# A nanobody against a bacterial HicB-like antitoxin

The target is a bacterial protein containing a HicB-like antitoxin domain.

Target sequence: MIDLPYSLVIEATEDPTFFGFYSPELEGFTGVGHSVEDCLYQARWGMREHVELLRGRSLPVPPESPDPVVTLRNESRPSVA

Starting nanobody: QVQLVESGGGMVQPGGSLRLSCAASGFTDDGSSMSWVRRAPGKGPEWVSTINQIANFKYYADSVKGRFTISRDNAKNTLYLQMNSLKPEDTALYYCARDDRNPAYPLLADHWGQGTQVTVSS

This is the structural model for those sequences.
């Protein structure tokens, strides 16, 4: 079961131990990890902390995703022509 | 000891361009991400863009995608924001932020500059 309040995009790179991630629904939530599993671990913790910090500052909290999705894709890169 | 100083703001007409800079000093070389956050008059802070330490991941708010480009020069400890096709709604005080945490929380970053004003009006 995916236990995330928001959807997550994980981006692979040419380095097999370097990944980026962000949430399309939680703006500004970004990070890096050394594996897909590490990214999921960081996001699980980090999304809840991000929301708590927004609430503590009385900043808007996006509605939680009714069906959060984790997507793994390659990073967007300019063409090597 | 740590300091972030923004520059490059000003007044431009709609459709114009500006390049913001943020000089960082007093930081050790680490895995920090850097962000631009803006605050329009009478509004709360709005995340604009984030770049990771080695500059291979660049993220943008939907409102600026395709118009703004974030970059950094780690040798000069400088963050940039190239702003093109500027609109009146981009008018705001633009802050440079540095976050020593992973994941980054740009609106609650550890270090902030004083901001540089961008005004887009006809």
């Amino acid at each position: 079961m995916i236990d995330l309040p928001y959807s997550l995009v994980i981006e692979a790179t040419e380095d097999p131990t370097f990944f980026g991630f962000y949430s399309p629904e939680l703006e500004g939530f970004t990070g890096v990890g050394h594996s897909v599993e590490d990214c999921l671990y960081q996001a699980r913790w980090g999304m809840r902390e991000h929301v708590e910090l927004l609430r503590g500052r009385s900043l808007p909290v996006p509605p939680e995703s009714p069906d959060p999705v984790v997507t793994l894709r390659n990073e967007s890169r300019p063409s090597v022509a | 000891q740590v300091q972030l100083v923004e520059s490059g703001g000003g007044m431009v007409q709609p459709g114009g361009s500006l390049r913001l800079s943020c000089a960082a000093s007093g930081f050790t070389d680490d895995g920090s991400s850097m962000s631009w956050v803006r605050r329009a008059p009478g509004k709360g802070p709005e995340w604009v863009s984030t770049i990771n330490q080695i500059a291979n991941f660049k993220y943008y708010a939907d409102s600026v995608k395709g118009r703004f480009t974030i970059s950094r020069d780690n040798a000069k400890n400088t963050l940039y924001l190239q702003m093109n096709s500027l609109k009146p709604e981009d008018t705001a005080l633009y802050y440079c932020a540095r976050d020593d945490r992973n994941p980054a929380y740009p609106l609650l970053a550890d270090h902030w500059g004083q901001g540089t004003q961008v005004t887009v009006s006809s």

All structures and binding outcomes here are computed predictions, untested by experiment.

## CDR3 and the target's helical face

The first mutant combines N102Q, Y105M and L108D (numbering is sequential along each chain). In the starting binder, Asn102 hydrogen-bonds to the backbone of target Val32, Tyr105 lies against target Phe29 and His50, and Leu108 touches target Leu53 and Arg57.

Predicted affinity is higher, and this becomes the incumbent, the design on which further mutants are built. Gln102 keeps the hydrogen bond, Met105 shifts to target Glu49 and Leu53, and Asp108 adds a salt bridge to target Arg57, which also bonds to the backbone of binder Leu107. Charge pairing plausibly helps, though this mutant cannot separate the three substitutions.

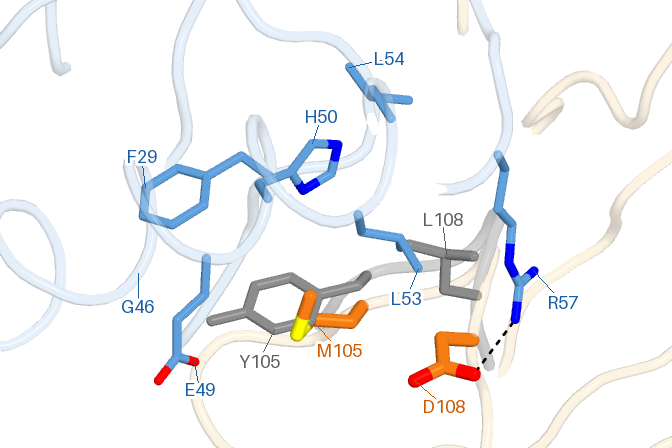
Y105M and L108D near target Glu49, Leu53 and Arg57, with old side chains gray, new ones orange and target residues blue. Only one of the repeated predictions is pictured each time, with dashes for its possible hydrogen bonds; some don't hold up in repeat predictions, and the text doesn't count them.

## CDR2 and the target's strands

N56R replaces an asparagine that hydrogen-bonds to target Glu75. The calculation disfavors it. Arg56 forms salt bridges with target Glu14 and Glu75 and rests on Thr13 and Phe18, so the contacts do not explain the loss.

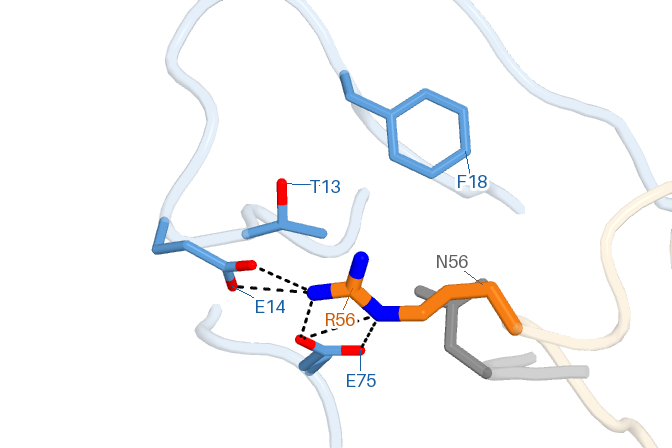
N56R beside target Thr13, Glu14, Phe18 and Glu75.

Binder Tyr59 lies across target Tyr22 and Thr30 and hydrogen-bonds to Glu11. Shortening it with Y59V gives a predicted loss. Valine still touches the first two but has no hydroxyl to offer the glutamate, a likely cost, and neighboring CDR2 contacts rearrange.

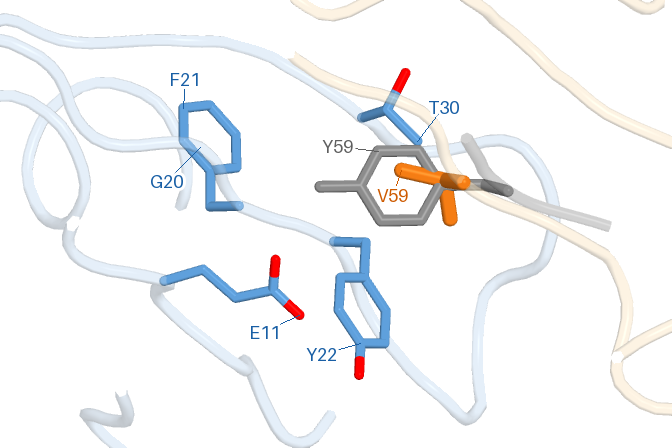
Y59V with target Glu11, Tyr22 and Thr30.

N56D, F57W and D108M come together. Binder Asn56 and Asp108 pair with target Glu75 and Arg57, while Phe57 covers a broad target patch: Glu11, Thr13, Phe18, Phe19, Gly20, Val32 and Glu75. The mutant underperforms in silico. Asp56 makes no lasting contact, Trp57 misses target Thr13, Phe18 and Phe19, and Met108 trades the salt bridge for wider packing. Any of these could be responsible.

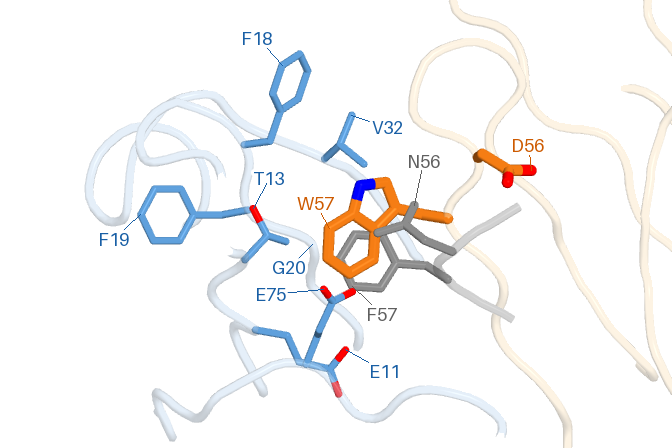
F57W and N56D near target Glu11, Phe18, Val32 and Glu75.

## The central CDR3 contacts and their neighbors

F57D, A104K and M105Y alter that same phenylalanine, an alanine whose backbone pairs with that of target Thr30, and the methionine on target Glu49 and Leu53. Predicted affinity is far lower. The binder cannot be placed reliably, so there are no new contacts to read. Putting a carboxylate in place of a ring near two target glutamates is one suspect.

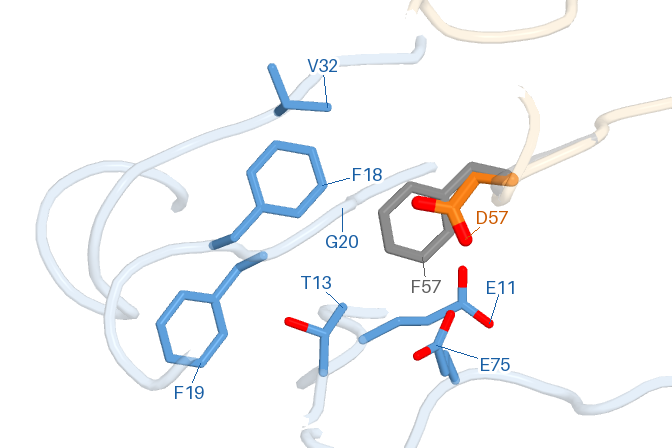
F57D laid onto the incumbent's pose, near target Glu11, Phe18 and Glu75.

Binder Pro103 nestles among target Phe21, Phe29, Gln42 and Gly46, and Pro106 sits on target Gly28. P103Y and P106Q, joined by F57E on the strand patch, are predicted to be severely damaging. No dependable binding mode emerges. Losing both prolines may loosen CDR3, but that cannot be disentangled from the new charge at 57.

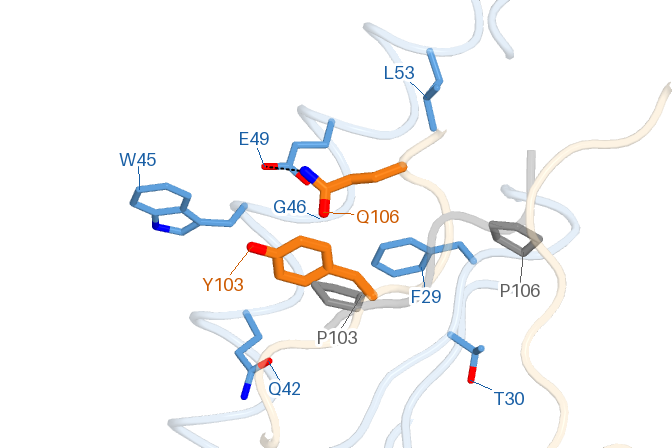
P103Y and P106Q with target Phe29, Gln42, Trp45 and Gly46.

P103W and P106D change the same prolines, now alongside N52W, at a CDR2 asparagine that only grazes target Phe18 and Val32. The predicted loss is large. Trp52 engages target Thr30 through Val32, and Trp103 keeps the proline's partners and adds target Glu49, while Asp106 hardly reaches the surface. The added contacts may fail to make up for the loop shape that the prolines supply.

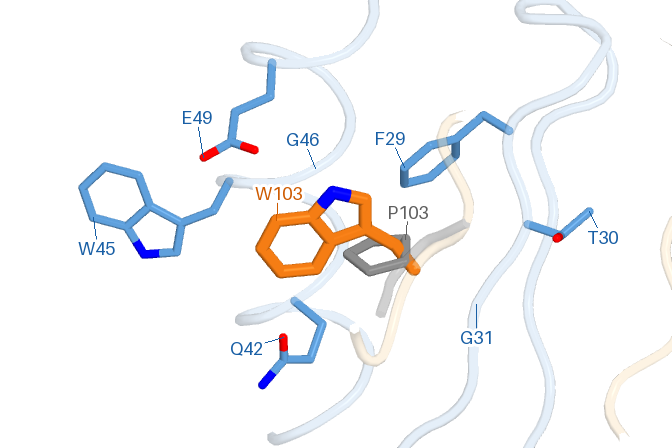
P103W among target Phe29, Gln42, Gly46 and Glu49.

The next mutant carries P103V, A104S and D108L, changing the binder's partners for the target's Phe21 and Phe29 patch, Thr30 backbone and Arg57 charge. It is strongly disfavored by the calculation. Ser104 preserves the backbone bond, but Val103 loses target Gly46 and Leu108 cannot form a salt bridge, which makes those two the likelier causes.

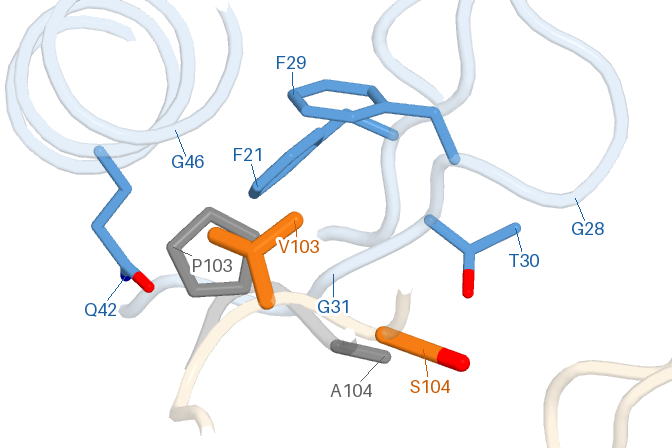
P103V and A104S near target Phe21, Phe29, Thr30 and Gly46.

## CDR3 and the surface around target Arg57

M105I, L107F and D108N all face the helical surface, where Met105 touches target Glu49 and Leu53, and the Leu107 backbone and Asp108 side chain hold target Arg57. This mutant underperforms badly in silico. Phe107 keeps the backbone bond and gains target Leu53 and Leu54, but Ile105 loses Leu53 and Asn108 lets go of Arg57. The missing charge may matter more than the added packing.

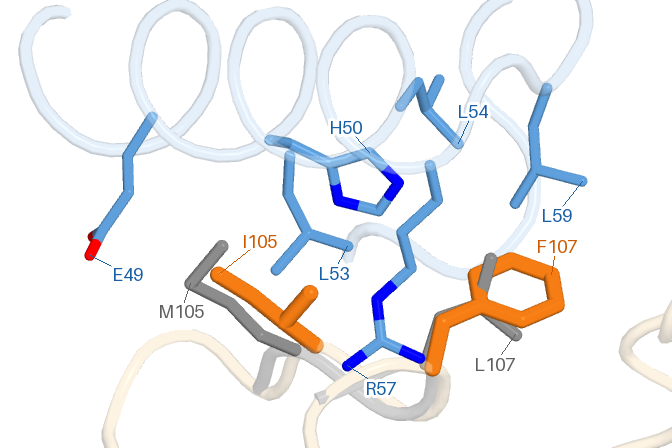
L107F and M105I against target Glu49, Leu53, Leu54 and Arg57.

D108L alone restores the starting leucine in place of the aspartate paired with target Arg57. Predicted affinity is much lower. Leucine lies against target Leu53, Leu54 and Arg57, yet the salt bridge is gone and some contacts elsewhere lapse. This isolates position 108 and suggests that charge pairing is worth more here than hydrophobic contact.

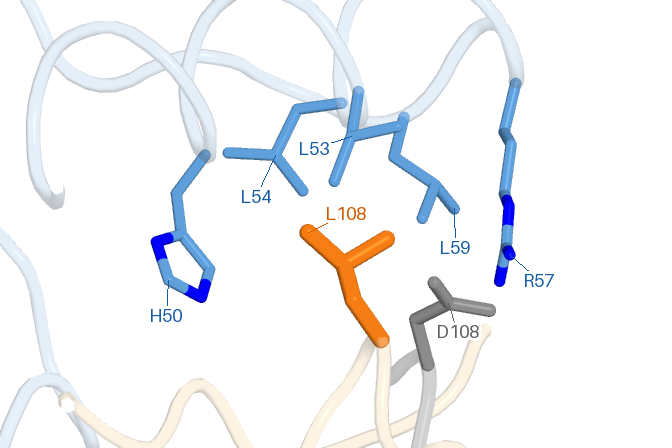
D108L beside target Leu53, Leu54 and Arg57.

## Both loops around target Val32 and Glu75

N56D, Q102N and P103V replace residues that meet, respectively, target Glu75, the Val32 backbone and the patch around Phe21 and Phe29. The result is a large predicted loss. Asp56 disengages, perhaps repelled by the glutamate, Asn102 still bonds to target Val32, and Val103 loses target Gln42 and Gly46. Suspicion again falls on removing the proline, although that is never tested alone.

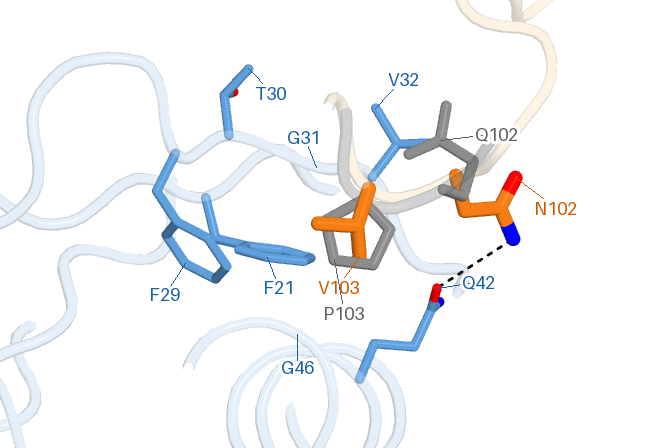
P103V and Q102N with target Phe21, Phe29, Val32 and Gln42.

N56S, Q102N and D108N modify the binder's polar links to target Glu75, Val32 and Arg57. Predicted affinity is about unchanged, and the incumbent stays. The nanobody, however, docks differently: Ser56 meets target Glu49 and His50, Asn102 meets target Tyr22, and Asn108 reaches target Glu75 and Arg77 through Val80. The tie therefore says little about whether the original pose can spare Asp108.

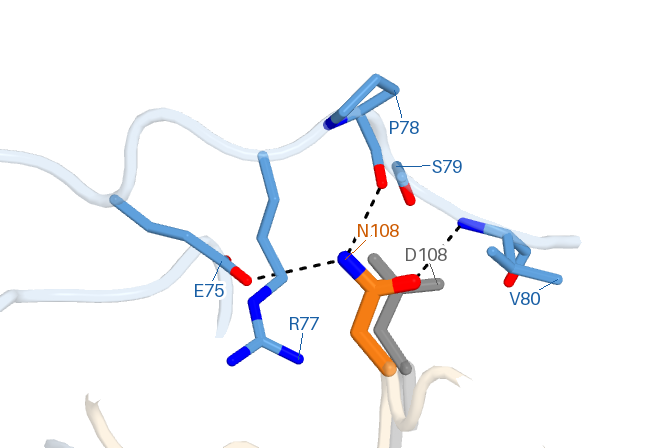
D108N near target Glu75 and Arg77 through Val80, with the incumbent laid onto the new pose.

F57N, on its own, removes the ring spread over the target patch around Phe18, Gly20 and Val32. It is predicted to be damaging. Asn57 finds a hydrogen bond to the backbone of target Gly31 but gives up the packing, and binder Asn56 and Tyr59 lose their hydrogen bonds. The ring probably both covers the strands and helps position its neighbors.

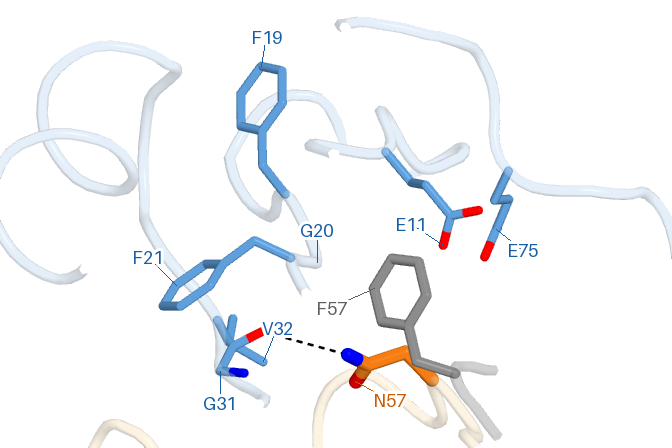
F57N with target Glu11, Gly20, Gly31 and Val32.

In N56Y, F57H and L107D, the substitutions fall on that ring and on the residues hydrogen-bonded to target Glu75 and Arg57. The calculation disfavors this mutant heavily. It yields no trustworthy pose, so contacts cannot show which substitution is at fault.

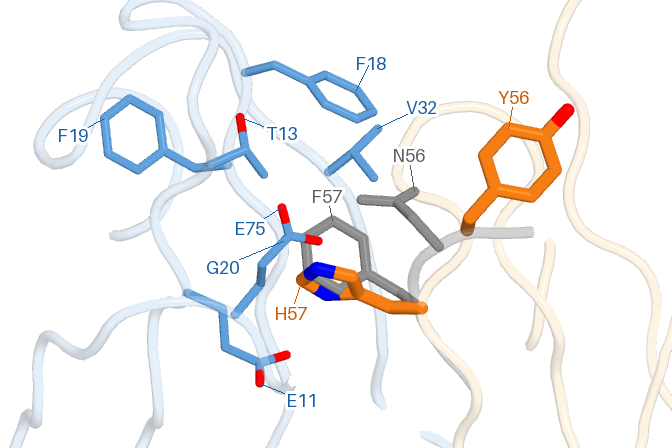
F57H and N56Y laid onto the incumbent's pose, near target Phe18, Val32 and Glu75.

## Beside target Phe18 and Thr30

I54W enlarges a CDR2 side chain resting on target Phe18. Predicted affinity is lower. Tryptophan touches the same residue and gains no other, while the binder loses contacts elsewhere with target Glu11, Glu27 and Glu75. The extra bulk may nudge it out of position.

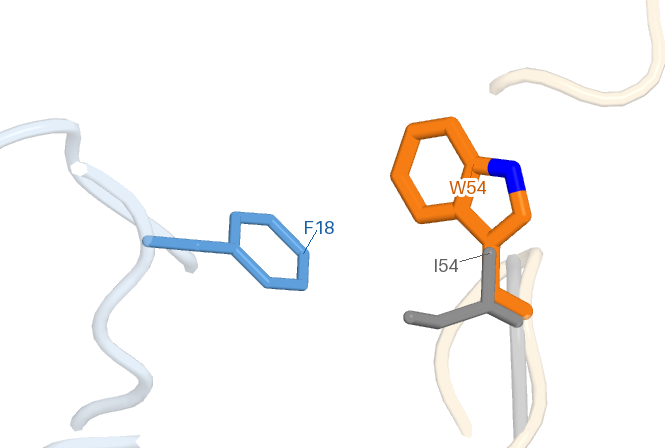
I54W against target Phe18.

A104V enlarges the alanine whose backbone hydrogen-bonds to that of target Thr30. It outperforms the incumbent in silico and is carried forward. Val104 keeps the bond and adds packing on Thr30, while binder Gln102 settles against target Gly31 and Val32. A β-branched residue suits an extended backbone, so valine may steady this strand-like pairing as well as fill space.

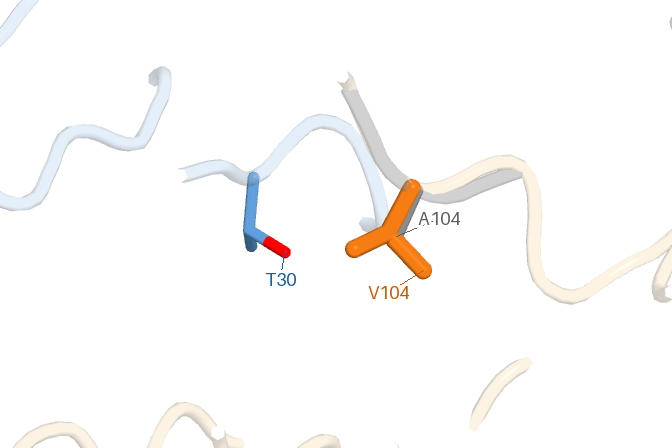
A104V beside target Thr30.

## The interface as a whole

The best design carries N102Q, A104V, Y105M and L108D. Its predicted affinity is far higher than the starting nanobody's, and its interface is modelled with moderate confidence.

Final nanobody: QVQLVESGGGMVQPGGSLRLSCAASGFTDDGSSMSWVRRAPGKGPEWVSTINQIANFKYYADSVKGRFTISRDNAKNTLYLQMNSLKPEDTALYYCARDDRQPVMPLDADHWGQGTQVTVSS

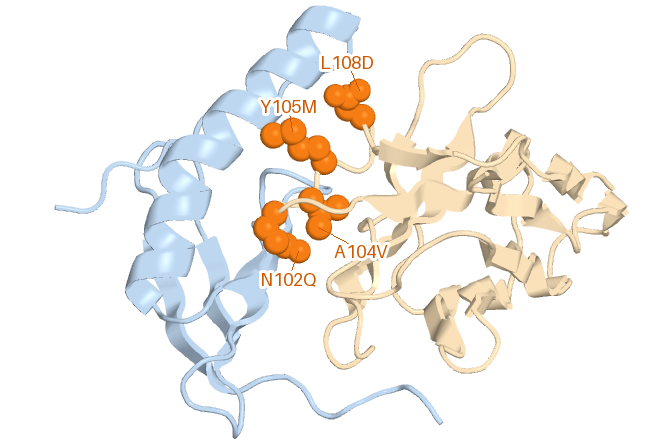
The final complex, with the target pale blue, the binder pale orange and side chains that differ from the start as orange spheres.

Against this target, the predictions favor an aspartate at binder position 108 to pair with target Arg57, and valine over alanine at 104, where CDR3 bonds to target Thr30. In CDR2 they favor phenylalanine at 57 to cover the strands, tyrosine at 59 to reach target Glu11, and the modestly sized Ile54 and Asn56. Single substitutions support each of these choices. The case for binder Pro103 by target Phe21 and Phe29, Pro106 on target Gly28, and binder Gln102 and Met105 rests only on combined changes.

The calculations argue against removing the charge at 108, putting polar or acidic residues at 57, shortening 59, adding bulk at 54 or 56, and replacing the CDR3 prolines. Larger side chains often touch more of this target without any predicted gain.